# Antibody swaps against an IrrE N-terminal-like domain

The target is an IrrE N-terminal-like domain-containing protein from Campylobacterales.

Target sequence: MKYKEIKNKTPYEILEMLELKEAPFNPFDIARKLNIKVLTTLDFDKLDTEGQISVNDEGEPVIWINPIKSETRQRFTLAHELGHLANDILPSIDNPIIDRYETLYRTNTYGGKETKANQFAAQLLMPLKQVEDFIGECREKKSNLSAKEAIEMIAAKFEVSKQAVFHRLKNLGLIAFDYKFPF

Starting Fv, numbered sequentially along each chain: VH: QVQLQQSGPRLVRPSQTLSLTCAISGDSVSNSNVKWSWIRQSPSRGLEWLGRTFFYEGWINDYAVSVKSRITVNPDTSRNQFTLQLNSVTPEDTALYYCARSERDTIINPSGGFDYWGQGTLVTVSS VL: QSALTQPASVSGSPGQSITISCTGTSSDVGKYYDVNWYQQHPDKAPKVLLYEVSKRPSGVSSRFSGSKSGNTASLTISGLQAEDQADYHCSSYASVRTIVFGGGTKLTVL

Predicted starting complex, target first:
Amino acid sequence: MKYKEIKNKTPYEILEMLELKEAPFNPFDIARKLNIKVLTTLDFDKLDTEGQISVNDEGEPVIWINPIKSETRQRFTLAHELGHLANDILPSIDNPIIDRYETLYRTNTYGGKETKANQFAAQLLMPLKQVEDFIGECREKKSNLSAKEAIEMIAAKFEVSKQAVFHRLKNLGLIAFDYKFPF
Amino acid sequence: QVQLQQSGPRLVRPSQTLSLTCAISGDSVSNSNVKWSWIRQSPSRGLEWLGRTFFYEGWINDYAVSVKSRITVNPDTSRNQFTLQLNSVTPEDTALYYCARSERDTIINPSGGFDYWGQGTLVTVSS
Amino acid sequence: QSALTQPASVSGSPGQSITISCTGTSSDVGKYYDVNWYQQHPDKAPKVLLYEVSKRPSGVSSRFSGSKSGNTASLTISGLQAEDQADYHCSSYASVRTIVFGGGTKLTVL
């Protein structure tokens, strides 16, 4: 039942609720603390699938993460599925009629929910305050810190890909919108 | 055009709470591209940054070490303003208080410059 | 005791150039972060003069210029005019979440 507490919560609220204050923010540990079932069994029918979230016969959420993907990819995918749990699945349990109708006719809404789940994952793994604090600490040790160096240091500290860091920083306006991915 | 209008009492007794309000026009207190600060000025201490609030995927507060145990800066989105509360004041808190806006920093060039200032409120702390 | 040190006063005659310094009092203050400058006339709020070391907002004369070397920033006022008589303040981050001001400099135009 602990996982129900994340219904409609932001990533910041979840990290605060779990008293998680310092990077890295491991979504596997978060899921465990929330009593969410996470499976990493190899499925030969789903080799190209990143992961999925479903509800079992007891009405409990189950997240599957493809074990052949890189560790940073698995972390991002799990954080993404936690976003679906918080914002899509748990709210729909309270409104089952609307959810069944939406599921039956919902071919074009998939993209919008995936975008929100990606934003949720980025916020959970790379919370703005902790990213800013970390870069501030690095700047106080190294003059002339470049954007490329910042991306490398954040990726290492927060255990996320450089591409995920790049997109996070662009979306937050912390690097120029026309800055090209430098790797 | 951004304008910051301050209000609040000008006389506060020692040990009480100093409360000031900064009303914003031409911008939103929840604008995620800016940060909202309180700054005070006295002849002995000059300009002194006290703290700030800003909305950045949630509300964030930063406070100067010297006042951290006594200060609260709160946004009020319904009235488009932000407030300063400074608890347990002493005569050393007598100063001219300003609210001010700063723009969001980039990761490369964080400057923390204040582009708009309120008119100032002189607060005297005495019996 | 400000974390940024400015001279208490400077003076100059009309037409001259003057420079006001702003130096971090610890090894890290003023070194890793950009410096901002403010002009303050008597009984007025400070007004931003320069930001990001040397950038001028719209409406600020090109007579005001800024530079920075190490933990010392400089404000230069060329072609000094009577209306430049004011207090001048610098500010910078002292850490990622802490902002400090210099002690202020009173400019007298003779």
């Amino acid at each position: 039942m602990k996982y129900k507490e994340i219904k409609n919560k932001t990533p910041y609220e979840i990290l605060e609720m779990l008293e998680l204050k310092e990077a890295p923010f491991n979504p596997f540990d978060i899921a465990r603390k929330l009593n969410i079932k996470v499976l990493t069994t190899l499925d030969f029918d789903k080799l190209d699938t990143e992961g999925q979230i479903s509800v079992n016969d007891e009405g409990e959420p189950v997240i599957w993460i493809n074990p052949i993907k890189s560790e940073t990819r698995q972390r991002f995918t799990l954080a993404h599925e936690l976003g679906h749990l918080a914002n899509d699945i748990l709210p729909s349990i309270d409104n089952p009629i609307i959810d069944r109708y939406e599921t039956l006719y919902r071919t074009n809404t998939y993209g919008g929910k995936e975008t929100k789940a990606n934003q949720f994952a980025a916020q959970l793994l790379m919370p703005l305050k902790q990213v800013e604090d970390f870069i501030g600490e690095c700047r106080e040790k190294k003059s002339n810190l470049s954007a490329k160096e910042a991306i490398e240091m954040i990726a290492a500290k927060f255990e996320v890909s450089k591409q995920a860091v790049f997109h996070r920083l662009k979306n937050l306006g912390l690097i120029a919108f026309d800055y090209k991915f430098p790797f | 055009q951004v304008q910051l209008q301050q209000s609040g009492p000008r006389l506060v007794r020692p040990s009480q709470t100093l409360s000031l309000t900064c009303a914003i026009s031409g911008d939103s207190v929840s604008n995620s591209n800016v940060k909202w600060s309180w700054i005070r000025q006295s002849p002995s201490r000059g300009l002194e940054w006290l703290g700030r609030t800003f909305f950045y995927e949630g509300w964030i507060n930063d406070y100067a070490v010297s006042v951290k145990s006594r200060i609260t800066v709160n946004p009020d989105t319904s009235r488009n303003q932000f407030t300063l509360q400074l608890n347990s004041v002493t005569p050393e808190d007598t100063a001219l208080y300003y609210c001010a806006r700063s723009e969001r920093d980039t990761i490369i060039n964080p400057s923390g410059g204040f582009d708009y200032w309120g008119q100032g409120t002189l607060v005297t702390v005495s019996s | 005791q400000s974390a940024l040190t400015q001279p208490a006063s400077v003076s100059g005659s009309p037409g001259q150039s003057i420079t006001i310094s702003c130096t971090g009092t610890s090894s890290d203050v003023g070194k890793y972060y950009d410096v901002n400058w403010y002009q303050q006339h008597p009984d007025k709020a400070p007004k931003v003069l320069l930001y990001e070391v040397s950038k001028r907002p719209s409406g600020v004369s090109s007579r005001f210029s800024g530079s920075k070397s190490g933990n010392t920033a400089s404000l230069t006022i060329s072609g000094l005019q009577a209306e430049d008589q004011a207090d001048y303040h610098c500010s910078s981050y002292a850490s990622v979440r802490t902002i400090v001001f210099g002690g202020g400099t009173k400019l007298t135009v003779l």

All structures and binding effects here are computer predictions, not measurements.

## Mutant 1

Problem: The starting design has no reliable placement on the target, so its contacts are unknown. What is the likely effect of heavy-chain p.Tyr56Phe and p.Arg104Val?

Solution: Likely a loss in binding. A hydroxyl leaves CDR-H2 and a charge leaves CDR-H3, but placement remains too uncertain to explain the result.

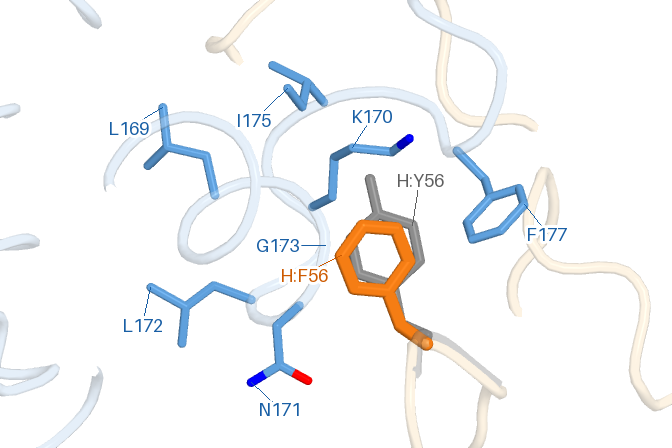
Heavy-chain p.Tyr56Phe, overlaid on the new pose near target Leu172 and Ile175, with the old side chain gray, the new orange and the target blue. Only one of the repeated predictions is pictured each time, with dashes for its possible hydrogen bonds; some don't hold up in repeat predictions, and the text doesn't count them.

## Mutant 2

Problem: Light-chain p.Ser95Tyr and p.Arg97Asn alter CDR-L3 residues without known partners. Is this mutant worse than the start?

Solution: Yes, predicted binding is worse. The loop gains a ring and loses a charge, with no trustworthy contacts to interpret.

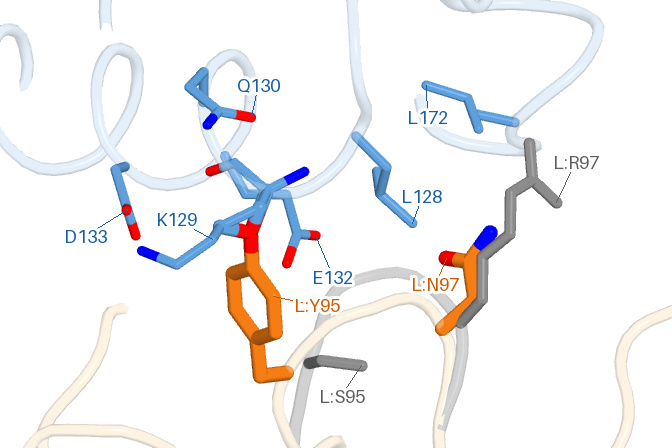
Light-chain p.Ser95Tyr and p.Arg97Asn, overlaid on the new pose near target Glu132 and Asp133.

## Mutant 3

Problem: With contacts still unknown, is binding better after heavy-chain p.Ile107Tyr and light-chain p.Val96Phe, or not?

Solution: Not better; it is predicted to be worse. These aromatic CDR3 swaps leave placement unresolved, and we keep the start.

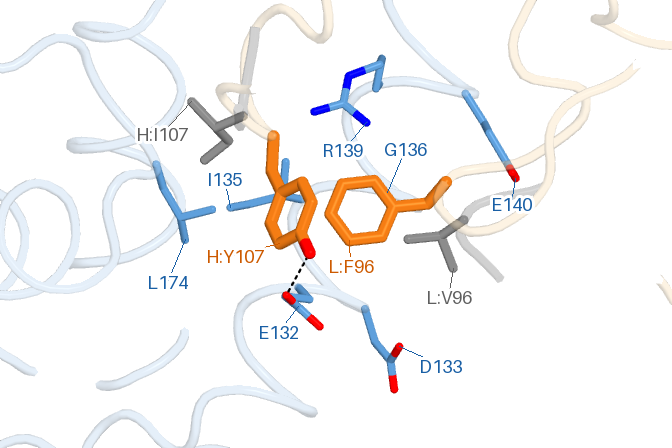
Heavy-chain p.Ile107Tyr and light-chain p.Val96Phe near target Ile135, Gly136 and Arg139.

## Mutant 4

Problem: Light-chain p.Tyr32Asn replaces a CDR-L1 ring without established partners. Is binding increased, decreased or unchanged?

Solution: Greatly increased, by prediction, so the swap stays. The antibody now docks credibly, with the asparagine against target Arg139. A smaller polar residue may ease docking in this background.

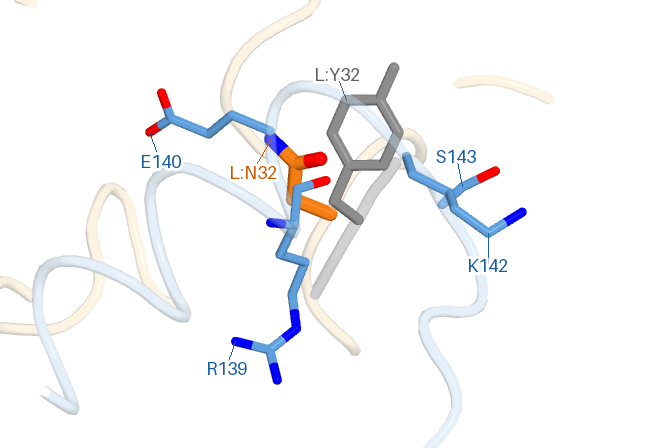
Light-chain p.Tyr32Asn near target Arg139 and Glu140.

## Mutant 5

Problem: Heavy-chain Ile108 grazes target Ala147, and light-chain Tyr33 rests against target Arg139. Should we worry about p.Ile108Phe with p.Tyr33Arg?

Solution: Yes, binding is predicted to worsen sharply. Placement becomes uncertain again. Repulsion between arginines or the phenylalanine's bulk could be responsible.

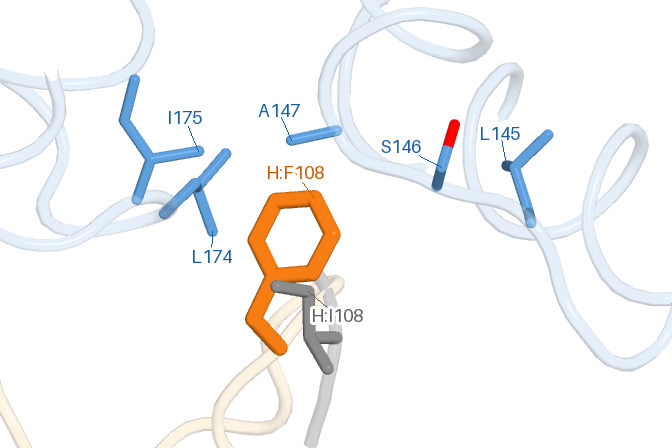
Heavy-chain p.Ile108Phe near target Ser146 and Ala147.

## Mutant 6

Problem: Heavy-chain Glu57 salt-bridges target Arg168, hydrogen-bonds Tyr12 and touches Gln123; heavy-chain Asp105 skims target Gly173 and Leu174. What is the likely effect of p.Glu57Met with p.Asp105Thr?

Solution: Likely a large loss in binding, with no dependable docking. Methionine cannot replace the carboxylate's polar bonds, a plausible cause, though neither swap is isolated.

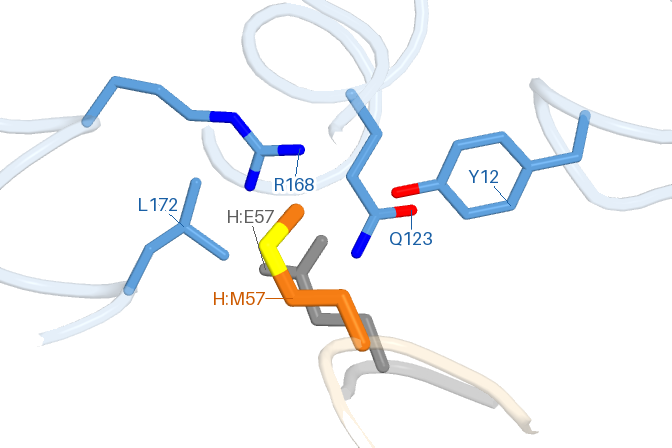
Heavy-chain p.Glu57Met, overlaid on the earlier pose near target Tyr12 and Arg168.

## Mutant 7

Problem: Heavy-chain p.Gly58Ile and light-chain p.Ser95Thr replace residues lacking consistent target contact. Is this mutant worse than the best design so far?

Solution: No, predicted binding is better, and both swaps stay. Heavy-chain Ile58 meets target Tyr12, and heavy-chain Ile60 reaches target Lys129. The threonine remains unengaged, so hydrophobic contact with the tyrosine may explain the gain.

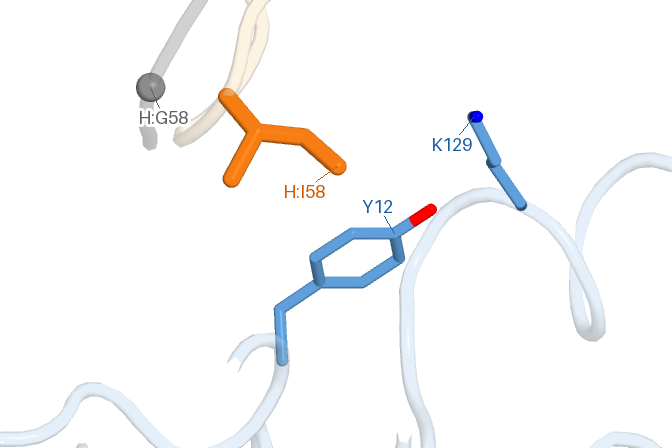
Heavy-chain p.Gly58Ile near target Tyr12 and Lys129.

## Mutant 8

Problem: Heavy-chain Asp105 skims target Gly173 and Leu174; light-chain Asn32 makes a backbone hydrogen bond to target Arg139. Is binding better after p.Asp105Ser with p.Asn32Tyr, or not?

Solution: Not better; modelled binding weakens. The serine grazes target Leu174, and the tyrosine meets target Arg139, Glu140 and Ser143. Heavy-chain Ile107 trades target Ala150 and Leu169 for Glu132, probably a poorer hydrophobic match.

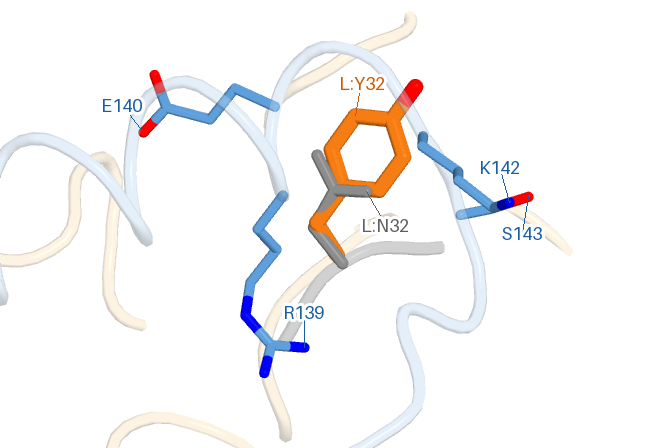
Light-chain p.Asn32Tyr near target Arg139, Glu140 and Ser143.

## Mutant 9

Problem: From those same contacts, take heavy-chain p.Asp105Glu and light-chain p.Asn32Tyr, adding heavy-chain p.Pro110Asn, whose proline touches target Arg139. Is binding increased, decreased or unchanged?

Solution: Decreased, by prediction. Both heavy-chain replacements keep their partners, while light-chain Tyr32 and Tyr33 engage target Glu140. Heavy-chain Ile107 again loses target Leu169, which may outweigh those additions.

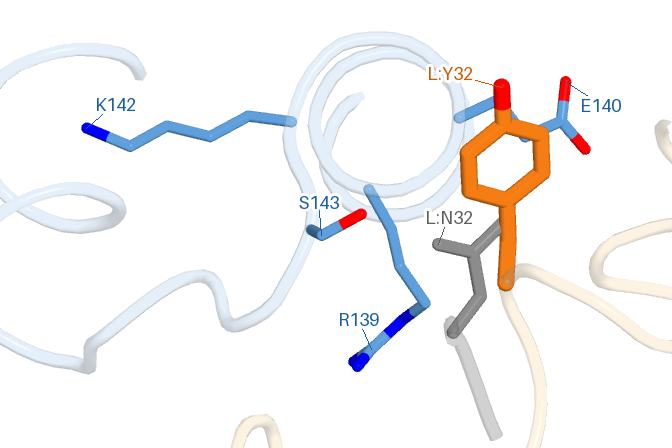
Light-chain p.Asn32Tyr near target Arg139 and Glu140.

## Mutant 10

Problem: Light-chain Tyr33 lies against target Arg139, and light-chain Val96 against target Glu132 and Gly136. Should we worry about p.Tyr33Glu with p.Val96Lys?

Solution: Yes, predicted binding is far worse. The antibody shifts, leaving the new residues only brushing target Asn144 and Glu140, respectively. Apparently, complementary charges cannot replace the original packing.

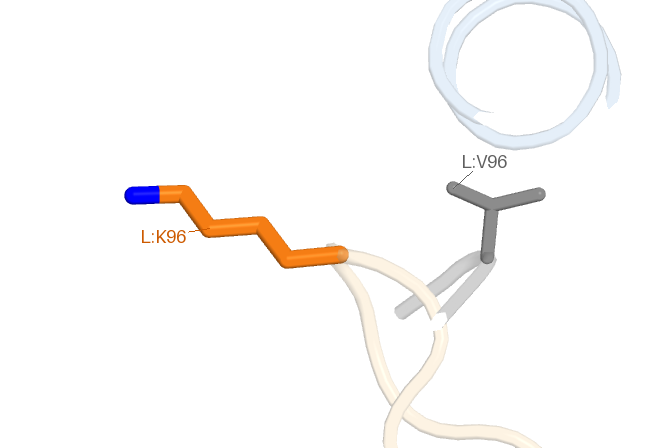
Light-chain p.Val96Lys, overlaid on the new pose, with no target residue near enough to draw.

## Mutant 11

Problem: Heavy-chain Phe54 lacks a stable partner, while heavy-chain Ile108 touches target Ala147. What is the likely effect of p.Phe54Tyr with p.Ile108Glu?

Solution: Likely a gain in binding, and both carry forward. The tyrosine hydrogen-bonds target Glu132; the glutamate lies along target Ser146 and Ala147, bonding to the latter's backbone. Either new polar link may contribute.

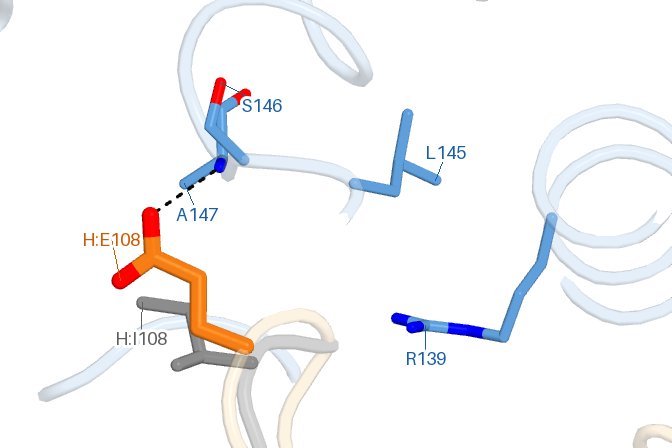
Heavy-chain p.Ile108Glu near target Ser146 and Ala147.

## Mutant 12

Problem: Heavy-chain Ile107 nestles among target Ile135, Leu145, Ala150, Leu169 and Leu174. Light-chain Asn32 and Val96 touch target Arg139 and Gly136, respectively. Is combining p.Ile107Leu, p.Asn32Thr and p.Val96Thr worse than the best design so far?

Solution: Yes, predicted binding is much worse. The leucine exchanges target Leu145 and Leu169 for Ala147 and Ile175, and both threonines make only glancing contacts. Side-chain shape may matter as much as hydrophobicity.

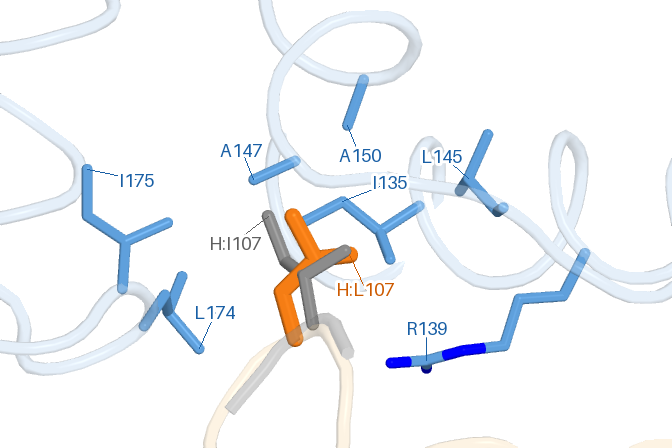
Heavy-chain p.Ile107Leu near target Ile135, Leu145 and Leu174.

## Mutant 13

Problem: Heavy-chain Tyr56 touches target Leu128, heavy-chain Asp105 skims target Gly173 and Leu174, and light-chain Asn32 meets target Arg139. Is binding better after p.Tyr56Val, p.Asp105Gly and p.Asn32Tyr, or not?

Solution: Better, yes, by prediction, and all three stay. Valine and glycine keep those contacts. Light-chain Tyr32 rests against target Arg139 and Glu140, with a backbone bond to Arg139, and light-chain Tyr33 hydrogen-bonds target Glu140. Unlike in mutants 8 and 9, heavy-chain Ile107 retains target Leu169, perhaps letting the tyrosine fit without that cost.

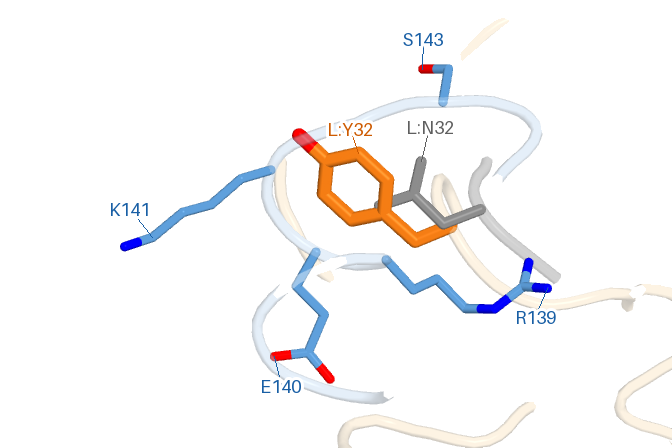
Light-chain p.Asn32Tyr near target Arg139, Glu140 and Lys141.

## Mutant 14

Problem: Heavy-chain Ile107 fills its pocket and bonds backbone-to-backbone with target Leu174. Light-chain Lys31 grazes target Ser143; light-chain Tyr33 engages target Arg139 and Glu140. Should we worry about p.Ile107Pro, p.Lys31Tyr and p.Tyr33Thr?

Solution: Yes, predicted binding drops steeply. The new tyrosine reaches target Gly136 and Glu140, but the threonine merely brushes Ser143. Proline, lacking an amide hydrogen, loses the Leu174 bond, along with target Leu145 and Leu169. These losses probably dominate.

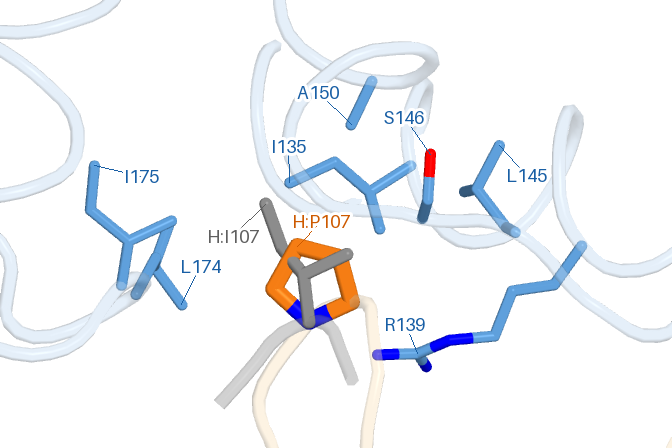
Heavy-chain p.Ile107Pro near target Ile135 and Leu174.

## Mutant 15

Problem: Heavy-chain Ile58 touches target Tyr12, and light-chain Ala94 skims target Glu140. Light-chain Arg97 salt-bridges target Glu132 and Asp133 and bonds to Lys129's backbone. Could p.Ile58Val, p.Ala94Arg and p.Arg97Gln wreck binding?

Solution: Yes, a large loss is predicted. The first two replacements keep their contacts. Neutral glutamine hydrogen-bonds target Asp133 and Glu132's backbone but forfeits both salt bridges, a likely contributor.

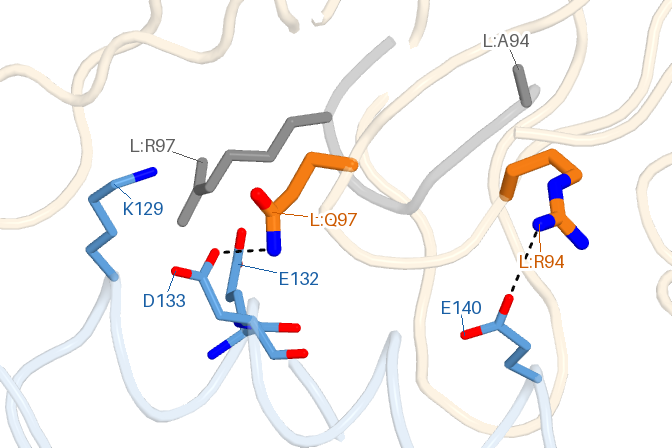
Light-chain p.Arg97Gln and p.Ala94Arg near target Glu132, Asp133 and Glu140.

## Mutant 16

Problem: Heavy-chain Val56 touches target Leu128, and light-chain Arg97 bridges the same two acids. What is the likely effect of p.Val56Gln with p.Arg97Lys?

Solution: Likely a loss in binding. The glutamine keeps target Leu128 and bonds to Leu172's backbone. The lysine bridges only target Asp133 and sits near positive Lys129, suggesting that charge alone cannot replace arginine's broad guanidinium group.

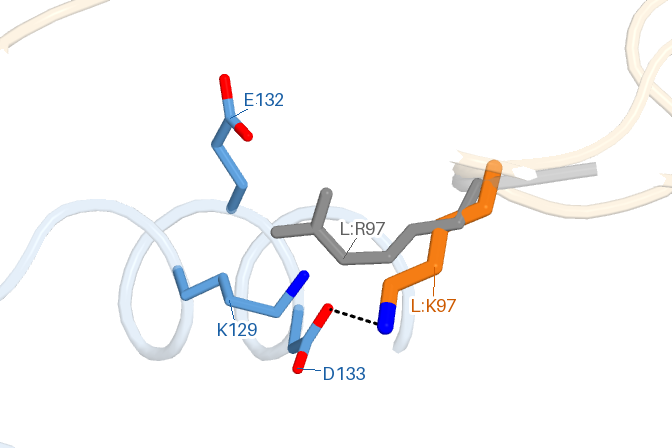
Light-chain p.Arg97Lys near target Lys129, Glu132 and Asp133.

## Mutant 17

Problem: Heavy-chain Glu108 touches target Ser146 and hydrogen-bonds Ala147's backbone. Is p.Glu108Leu worse than the best design so far?

Solution: Yes, predicted binding is worse. The leucine lies along target Leu145, Ser146 and Ala147 but lacks that bond. Heavy-chain Ile107 also loses target Leu145 and Ala150, so the swap probably unsettles its neighbour.

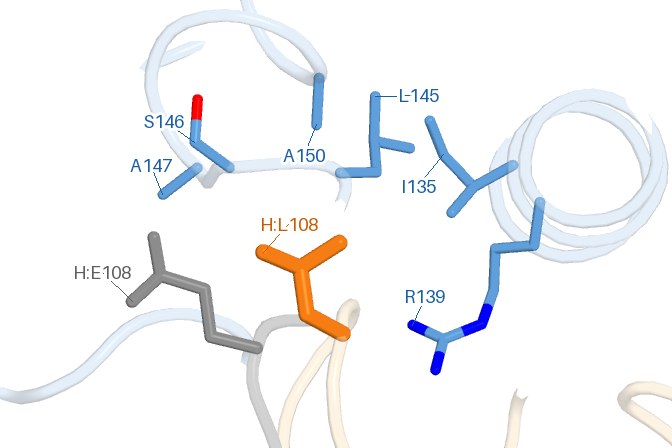
Heavy-chain p.Glu108Leu near target Leu145, Ser146 and Ala147.

## What the target wants

Mutant 13 is the best overall. It carries heavy-chain p.Phe54Tyr, p.Tyr56Val, p.Gly58Ile, p.Asp105Gly and p.Ile108Glu, plus light-chain p.Ser95Thr; light-chain position 32 is tyrosine again.

Final Fv: VH: QVQLQQSGPRLVRPSQTLSLTCAISGDSVSNSNVKWSWIRQSPSRGLEWLGRTYFVEIWINDYAVSVKSRITVNPDTSRNQFTLQLNSVTPEDTALYYCARSERGTIENPSGGFDYWGQGTLVTVSS VL: QSALTQPASVSGSPGQSITISCTGTSSDVGKYYDVNWYQQHPDKAPKVLLYEVSKRPSGVSSRFSGSKSGNTASLTISGLQAEDQADYHCSSYATVRTIVFGGGTKLTVL

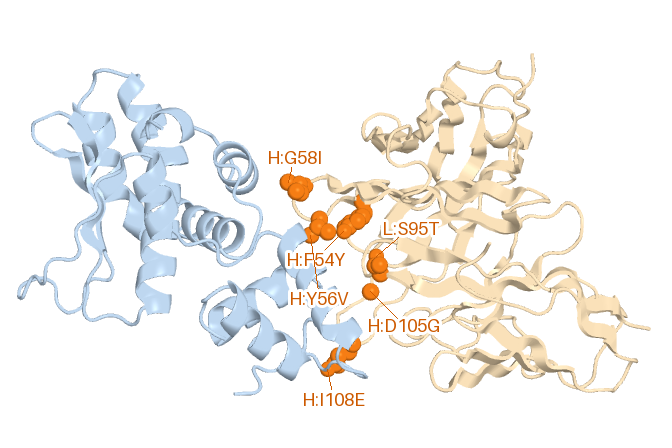
The final complex, target pale blue and binder pale orange, with side chains differing from the start as orange spheres.

In the heavy chain, the predictions favor Ile107 in the hydrophobic pocket around target Leu169, beside a hydrogen-bond acceptor, Glu108. In CDR-H2, they favor acidic Glu57 facing target Arg168, Tyr54's hydroxyl facing target Glu132, and hydrophobic Val56 and Ile58 against target Leu128 and Tyr12.

In the light chain, they favor Arg97 across target Glu132 and Asp133, compact Val96 against target Gly136, and aromatic Tyr33 along target Arg139 and Glu140. The preference at light-chain position 32 depends on context.

Although most swaps come in groups, leaving individual effects uncertain, the predictions discourage reshaping heavy-chain Ile107, making heavy-chain position 108 hydrophobic, replacing light-chain Tyr33 or Val96, and giving up the salt bridges.